Researcher: The target is an archaeal thioredoxin: MASPVDVDENRLDGFLGDNPVAVIDFWGVSCMPCKVMDPLIDQLAEEYSGRCAFGKFRVDGKWKLVGRRYNVMSVPTLLVYKDGKNVKRMTGYSPRSTIKTLRDTIEALV

The starting minibinder is: NPPRTSSEALEFFPELFFDRYQELSRLSPKDRKRAKRRYRREFERKFKKYSSLLTEKQRSRLLKLKEIIFGQ

Here is the predicted structure of the unmutated complex.
């Protein structure tokens, strides 16, 4: 049912305010590891529907400087929020650990 | 190890894509084209074997990734 929601600098604060536990997936068009992660993020969004919201935040091209406001210097980057505060930062994609670490982080917050 | 559950199958294919993507990035354009054909066949064989563990939505996304990464 739930799918990740597109967010940007104007909608992020509202998204975080509406969702006590949230994951923001910072991505770019030319980022193949980001594309590889997409089905995994989609599955987690469905799995945690009602308990953890997922947003996708584009940070390439004209949005490049916007990502730096959140200290996102490379993609993919996952930021996990609790009550609007960033509580976990995961940079890059490691096939054997990224999703496990994200799931463990969410489980500790929900 | 072969996937036995839906969760394992869903994680198996992105790991395969990532590993093969990394290998492709280190090859010359000529060698990359040949390797893409080989990796596409590898994916198709494994997809045929394990896709029953996946939902239609998950299968559709993985097939799209195959075209993006291994397409010609």
């Amino acid at each position: 049912m739930a799918s990740p929601v597109d967010v940007d600098e104007n909608r992020l604060d509202g998204f975080l305010g509406d969702n006590p536990v949230a994951v923001i997936d910072f991505w770019g068009v030319s980022c193949m590891p980001c594309k590889v992660m997409d089905p995994l993020i989609d599955q987690l969004a469905e799995e945690y529907s009602g308990r953890c919201a997922f947003g996708k935040f584009r940070v390439d091209g004209k949005w490049k400087l916007v990502g730096r406001r959140y200290n996102v210097m490379s993609v993919p980057t996952l930021l996990v929020y609790k009550d609007g505060k960033n509580v976990k930062r995961m940079t890059g994609y490691s096939p054997r650990s990224t999703i496990k670490t994200l799931r463990d982080t969410i489980e500790a917050l929900v | 190890n072969p996937p036995r559950t839906s969760s394992e199958a869903l994680e198996f294919f992105p790991e395969l894509f990532f590993d093969r993507y990394q290998e492709l990035s280190r090859l010359s354009p000529k060698d990359r084209k040949r390797a893409k054909r080989r990796y596409r066949r590898e994916f198709e064989r494994k997809f045929k074997k394990y896709s029953s563990l996946l939902t239609e939505k998950q299968r559709s996304r993985l097939l799209k990734l195959k075209e993006i990464i291994f397409g010609q």

Modeller: All structures and binding effects here are computed predictions, not measurements.

Researcher: The first round is I68T, in binder helix 3, where isoleucine rests against target M32 and K35. Is the variant predicted to bind less or more avidly than the start?

Modeller: About equally avidly, so the start remains our reference, the best design so far. T68 keeps M32 but loses K35, and binder L65 loses target P39. Those lost contacts seem to matter little here.

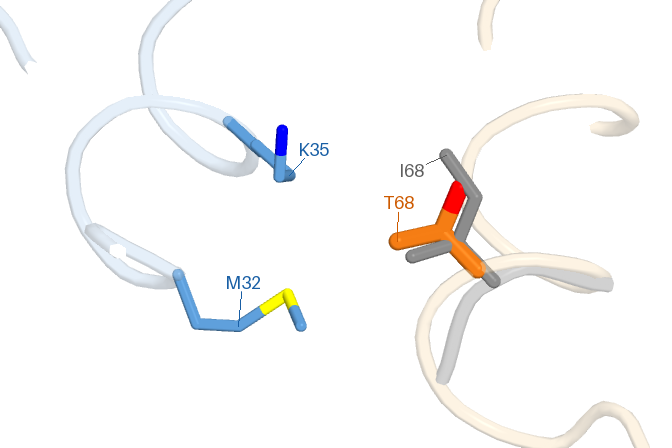
I68T beside target M32 and K35, with the old side chain gray, the new one orange and target residues blue. The close-ups each come from a single predicted structure, whose polar contacts are dashed; the text goes by what most predictions agree on, which may be fewer bonds.

Researcher: In helix 1, binder E15 touches target P95 and forms a salt bridge with R96. Does E15Q make a better binder in the predictions?

Modeller: No, a worse one, and it is dropped. Q15 still touches P95, but its neutral amide cannot form the salt bridge. That probably explains the decline, despite a new bridge between binder K57 and target E46.

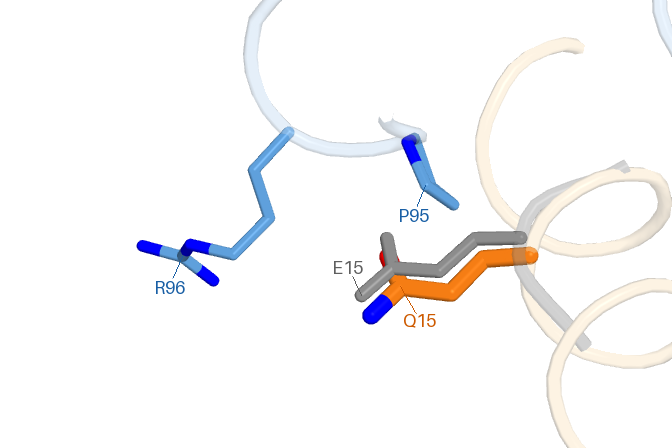
E15Q with target P95 and R96.

Researcher: Next is K57H/R61Q/I69T, all in helix 3. Binder K57 grazes target S3, R61 lies against target P39 and pairs with D42, and I69 meets target M32. Is predicted binding increased, decreased or unchanged?

Modeller: Essentially unchanged, so the reference stays. H57 and Q61 both hydrogen-bond to D42, while Q61 keeps P39 and T69 keeps M32. The hydrogen bonds may compensate for the lost salt bridge.

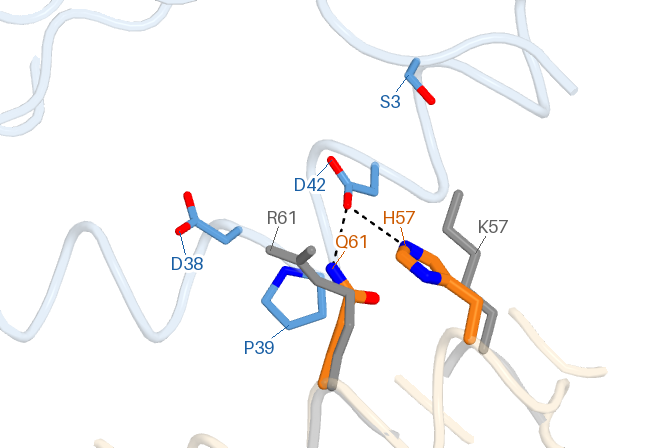
R61Q and K57H with target S3, D38, P39 and D42.

Researcher: F18L/R61I/I68Y changes binder F18, which sits in helix 1 against target P33, Y93 and P95, along with R61 at target P39 and D42, and I68 at target M32 and K35. Is it expected to bind less or more avidly?

Modeller: Far less avidly, and it is discarded. No reliable bound arrangement emerges, so the new contacts are unknown. Losing the F18 ring or the R61 charge could be responsible, as could the bulkier Y68.

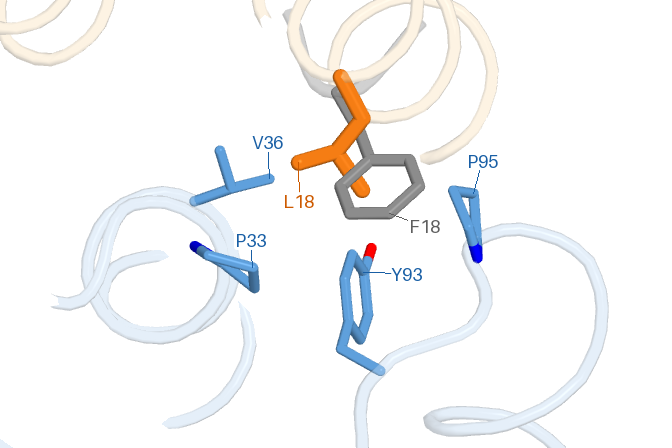
F18L with target P33, V36, Y93 and P95.

Researcher: In binder helix 1, L10 touches target P39, L40 and Q43, and Y21 touches target M32. In helix 3, L65 covers target K35, V36 and P39. Does L10Q/Y21L/L65N improve modelled binding?

Modeller: No, it makes it much worse, and the reference stands. The binder cannot be placed with confidence. Swapping leucines for polar amides plausibly weakens the nonpolar packing around P39, though this round cannot separate the mutations.

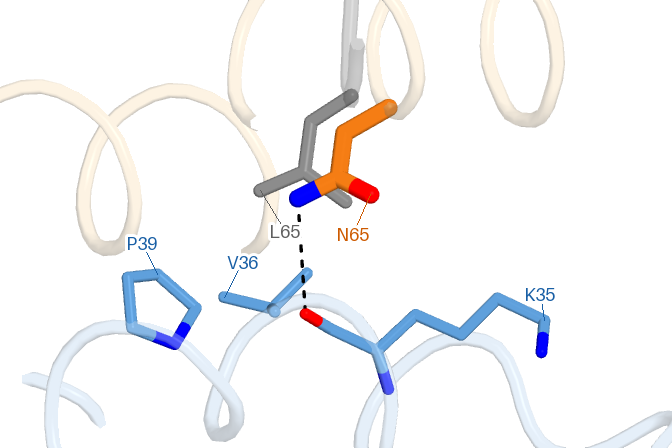
L65N with target K35, V36 and P39.

Researcher: Then take Y21L alone, replacing the tyrosine on target M32. How would you classify its predicted effect on binding?

Modeller: Roughly unchanged, and it is not carried forward. L21 still reaches M32, although binder F18 loses target P33. Leucine seems an adequate partner for methionine, which points to L10Q, L65N or the combination as the previous round's problem.

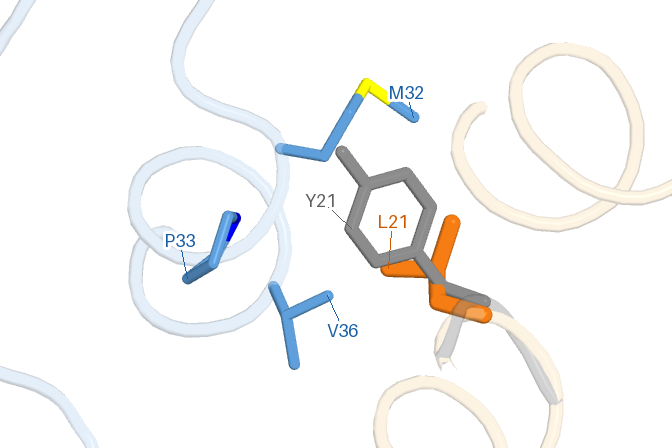
Y21L with target M32, P33 and V36.

Researcher: F17Y/F18I/R61D alters binder F17, on target V36, its helix 1 neighbour F18, on target P33, Y93 and P95, and R61, paired with target D42. Is predicted binding weaker or stronger?

Modeller: Far weaker, with no trustworthy placement, so it is set aside. D61 would put a negative charge near D42, and both phenylalanine replacements could disturb packing. Any of these might contribute.

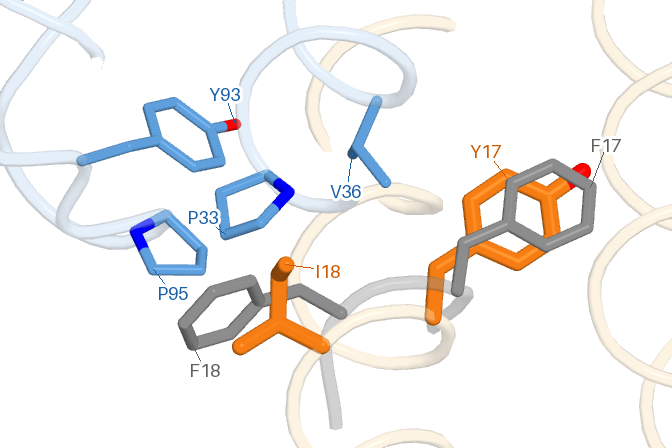
F18I and F17Y with target P33, V36, Y93 and P95.

Researcher: Binder P14, in helix 1, sits against target L40. Is P14Y expected to make a better binder?

Modeller: No, a far worse one, so proline stays. The complex is too uncertain to read contacts from. A likely explanation is that tyrosine is too large for a spot where the helix runs close to the target.

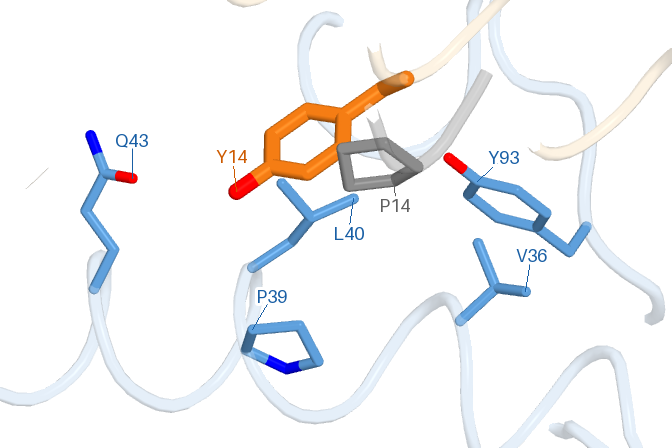
P14Y with target V36, P39, L40, Q43 and Y93.

Researcher: F17N replaces the binder ring lying on target V36. Classify its effect on computed binding.

Modeller: Greatly decreased, and F17 is retained. No dependable binding position is found. Asparagine is shorter and polar, so it probably cannot cover the valine's nonpolar surface as phenylalanine does.

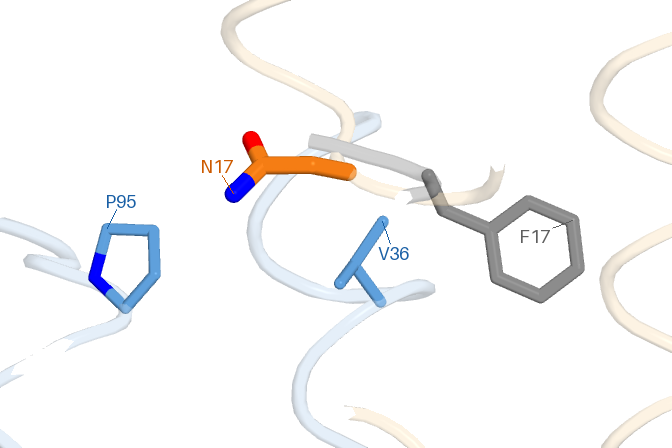
F17N, laid onto the earlier design's pose, with target V36 and P95.

Researcher: F18A trims the binder side chain that meets target P33, Y93 and P95. Is the variant predicted to bind less or more avidly than the reference?

Modeller: Far less avidly, and it is rejected. Its position on the target is unresolved, but this mutation alone shows that the design depends on F18. A methyl group presumably leaves the space between those target rings unfilled.

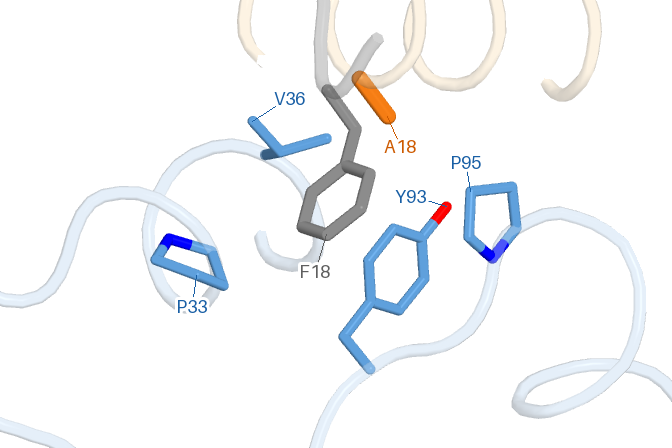
F18A with target P33, V36, Y93 and P95.

Researcher: Y21W returns to the binder tyrosine on target M32. Does it give a better binder in the predictions?

Modeller: Yes, it does, and it becomes the reference. W21 keeps M32 and also reaches target P33. Since leucine roughly matches tyrosine here, the hydroxyl seems dispensable, and the gain probably comes from tryptophan's broader ring covering more nonpolar surface.

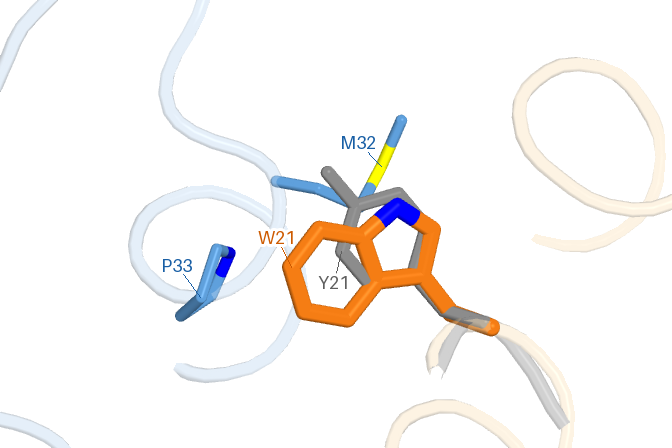
Y21W with target M32 and P33.

Researcher: On that background comes S7R/R61K/I69Y. Binder S7, in helix 1, only brushes target Q43, while R61 meets target P39 and D42, and I69 meets target M32. Is modelled binding increased, decreased or unchanged?

Modeller: Increased, and all three mutations enter the reference. R7 forms a salt bridge with target E47 and lies against target R103, despite their like charges. K61 keeps P39 and bridges to target D38 as well as D42. Y69 contacts target M32 and V36 and hydrogen-bonds to the M32 backbone. Elsewhere, binder E11 gains target L40, while E15 loses its bridge to target R96. The added charge pairing and packing may both help, but no single mutation can take the credit.

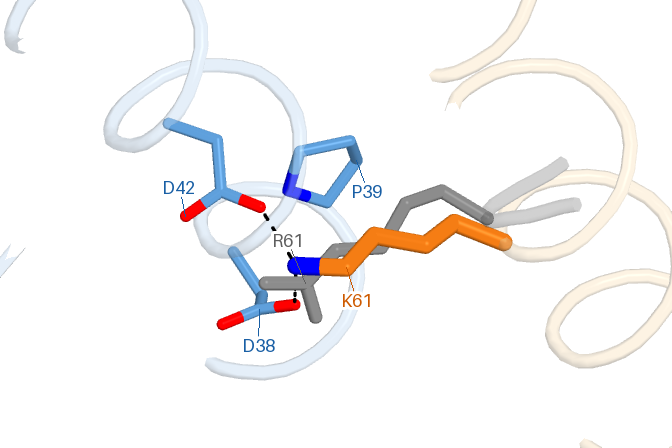
R61K with target D38, P39 and D42.

Researcher: Now F18I/D19P/K61R. Binder F18 rests on target P33, Y93 and P95, its neighbour D19 pairs with target R96, and K61 pairs with target D38 and D42. Should we expect weaker or stronger binding?

Modeller: Weaker by prediction, so the reference holds. I18 keeps the ring's partners and adds target V36, but P19 loses R96 and only skims P95, and R61 loses D38. Binder P14 shifts from target L40 to Y93, while E11 loses L40 and L65 loses target P39. The missing salt bridges, or proline distorting helix 1, could explain the decline, and I18 may also fit less well.

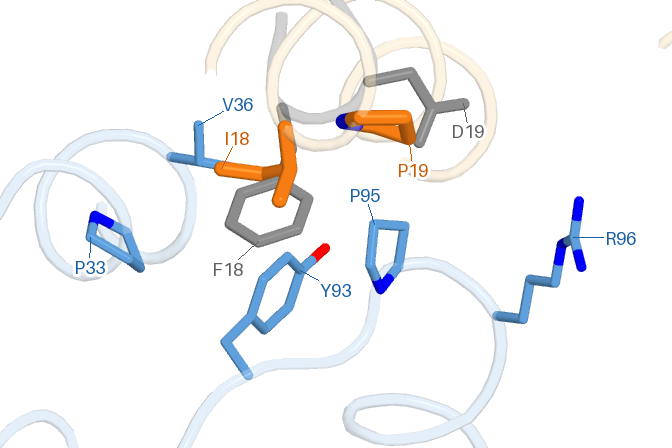
F18I and D19P with target P33, V36, Y93, P95 and R96.

Researcher: F18Q alone puts an amide in place of that ring at target P33, Y93 and P95. Does it improve predicted binding?

Modeller: No, it makes it far worse, and F18 stays. Q18 touches target P33, V36 and Y93 but misses P95, and binder W21 loses P33. Together with F18A, this suggests that the patch needs a large nonpolar side chain and that merely reaching it is insufficient.

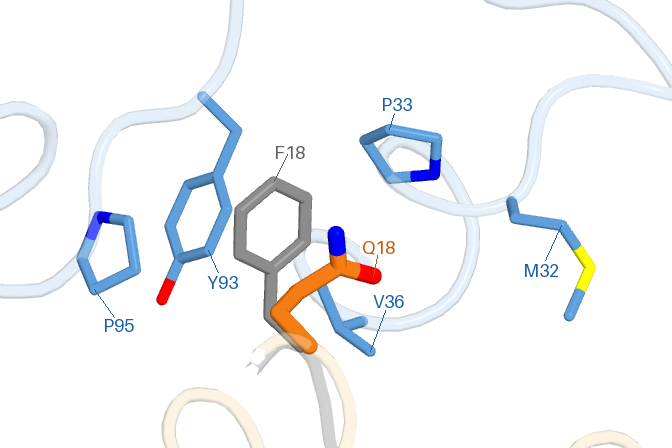
F18Q with target M32, P33, V36, Y93 and P95.

Researcher: Consider E11M/E15M/K57R. In helix 1, binder E11 touches target L40 and pairs with R103, and E15 touches target P95. Binder K57 is only marginally in contact with target S3 and D42. How would you classify the computed effect on binding?

Modeller: Decreased, so none is kept. M11 trades its partners for target I99, M15 lies against target P95 and R96, and R57 makes no lasting contact. Removing negative charges near the target's arginines is a plausible cost that the new packing does not repay.

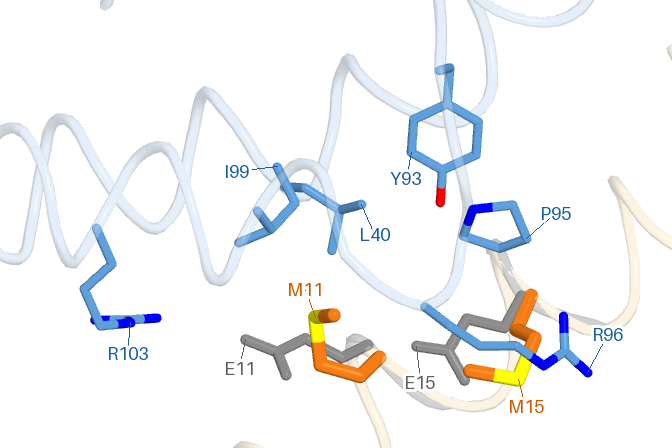
E11M and E15M with target L40, Y93, P95, R96, I99 and R103.

Researcher: In the reference, binder P14 contacts target V36 and L40. Is P14A predicted to bind less or more avidly?

Modeller: More avidly, and it becomes the reference. A14 touches only L40. Binder E15 regains its salt bridge with target R96, and R7 gains target Q43 but loses E47. Binder L10 loses target P39, and E11 loses L40. These mixed changes do not clearly explain the gain. Alanine may make the helix more regular while staying small enough for a site that does not tolerate tyrosine.

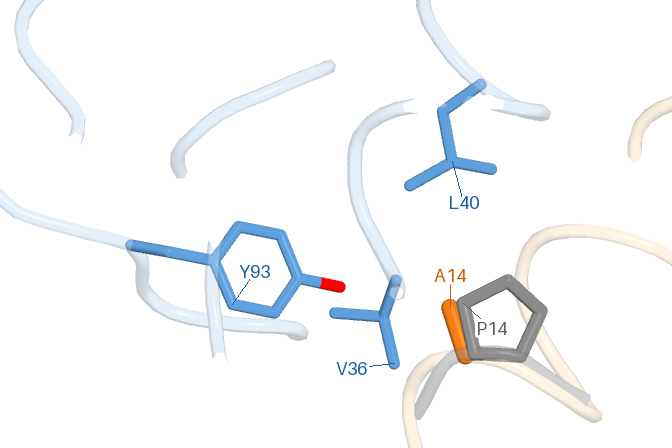
P14A with target V36, L40 and Y93.

Researcher: Which design is best overall?

Modeller: The one carrying S7R/P14A/Y21W/R61K/I69Y, which is predicted to bind far better than the start, with a confidently modelled interface. Its sequence is: NPPRTSREALEFFAELFFDRWQELSRLSPKDRKRAKRRYRREFERKFKKYSSLLTEKQRSKLLKLKEIYFGQ

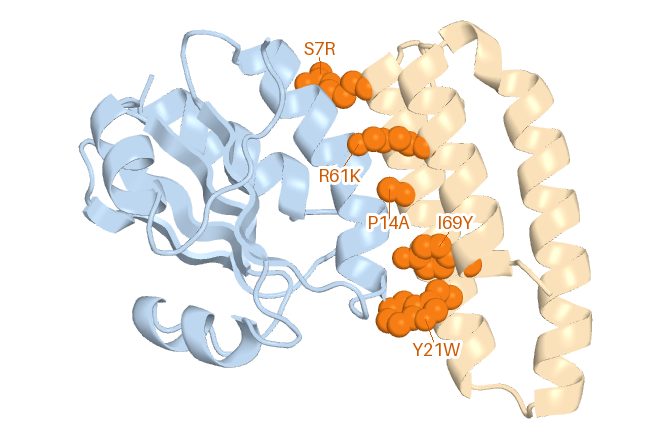
The whole final complex, with the target pale blue, the binder pale orange and the side chains that differ from the start as orange spheres.

Researcher: What does this target want from a binder?

Modeller: The predictions favor a nonpolar core with complementary charges around it. On binder helix 1, that means F17 against target V36, F18 against target P33, Y93 and P95, a broad ring such as W21 over target M32 and P33, and a small residue such as A14 facing target L40.

On helix 3, the favored design has L65 across target K35, V36 and P39, and Y69 at target M32. At the edges, binder K61 pairs with target D38 and D42, and binder E15 and D19 pair with target R96. The support for R7, K61 and Y69 applies only to the group, while position 68 tolerates threonine.

The predictions argue against a bulky residue at binder position 14, small or polar replacements for F17 and F18, and neutralizing E15. Less certainly, because these come from combined mutations, they also disfavor polar residues at 10 and 65, proline at 19 and an acid at 61.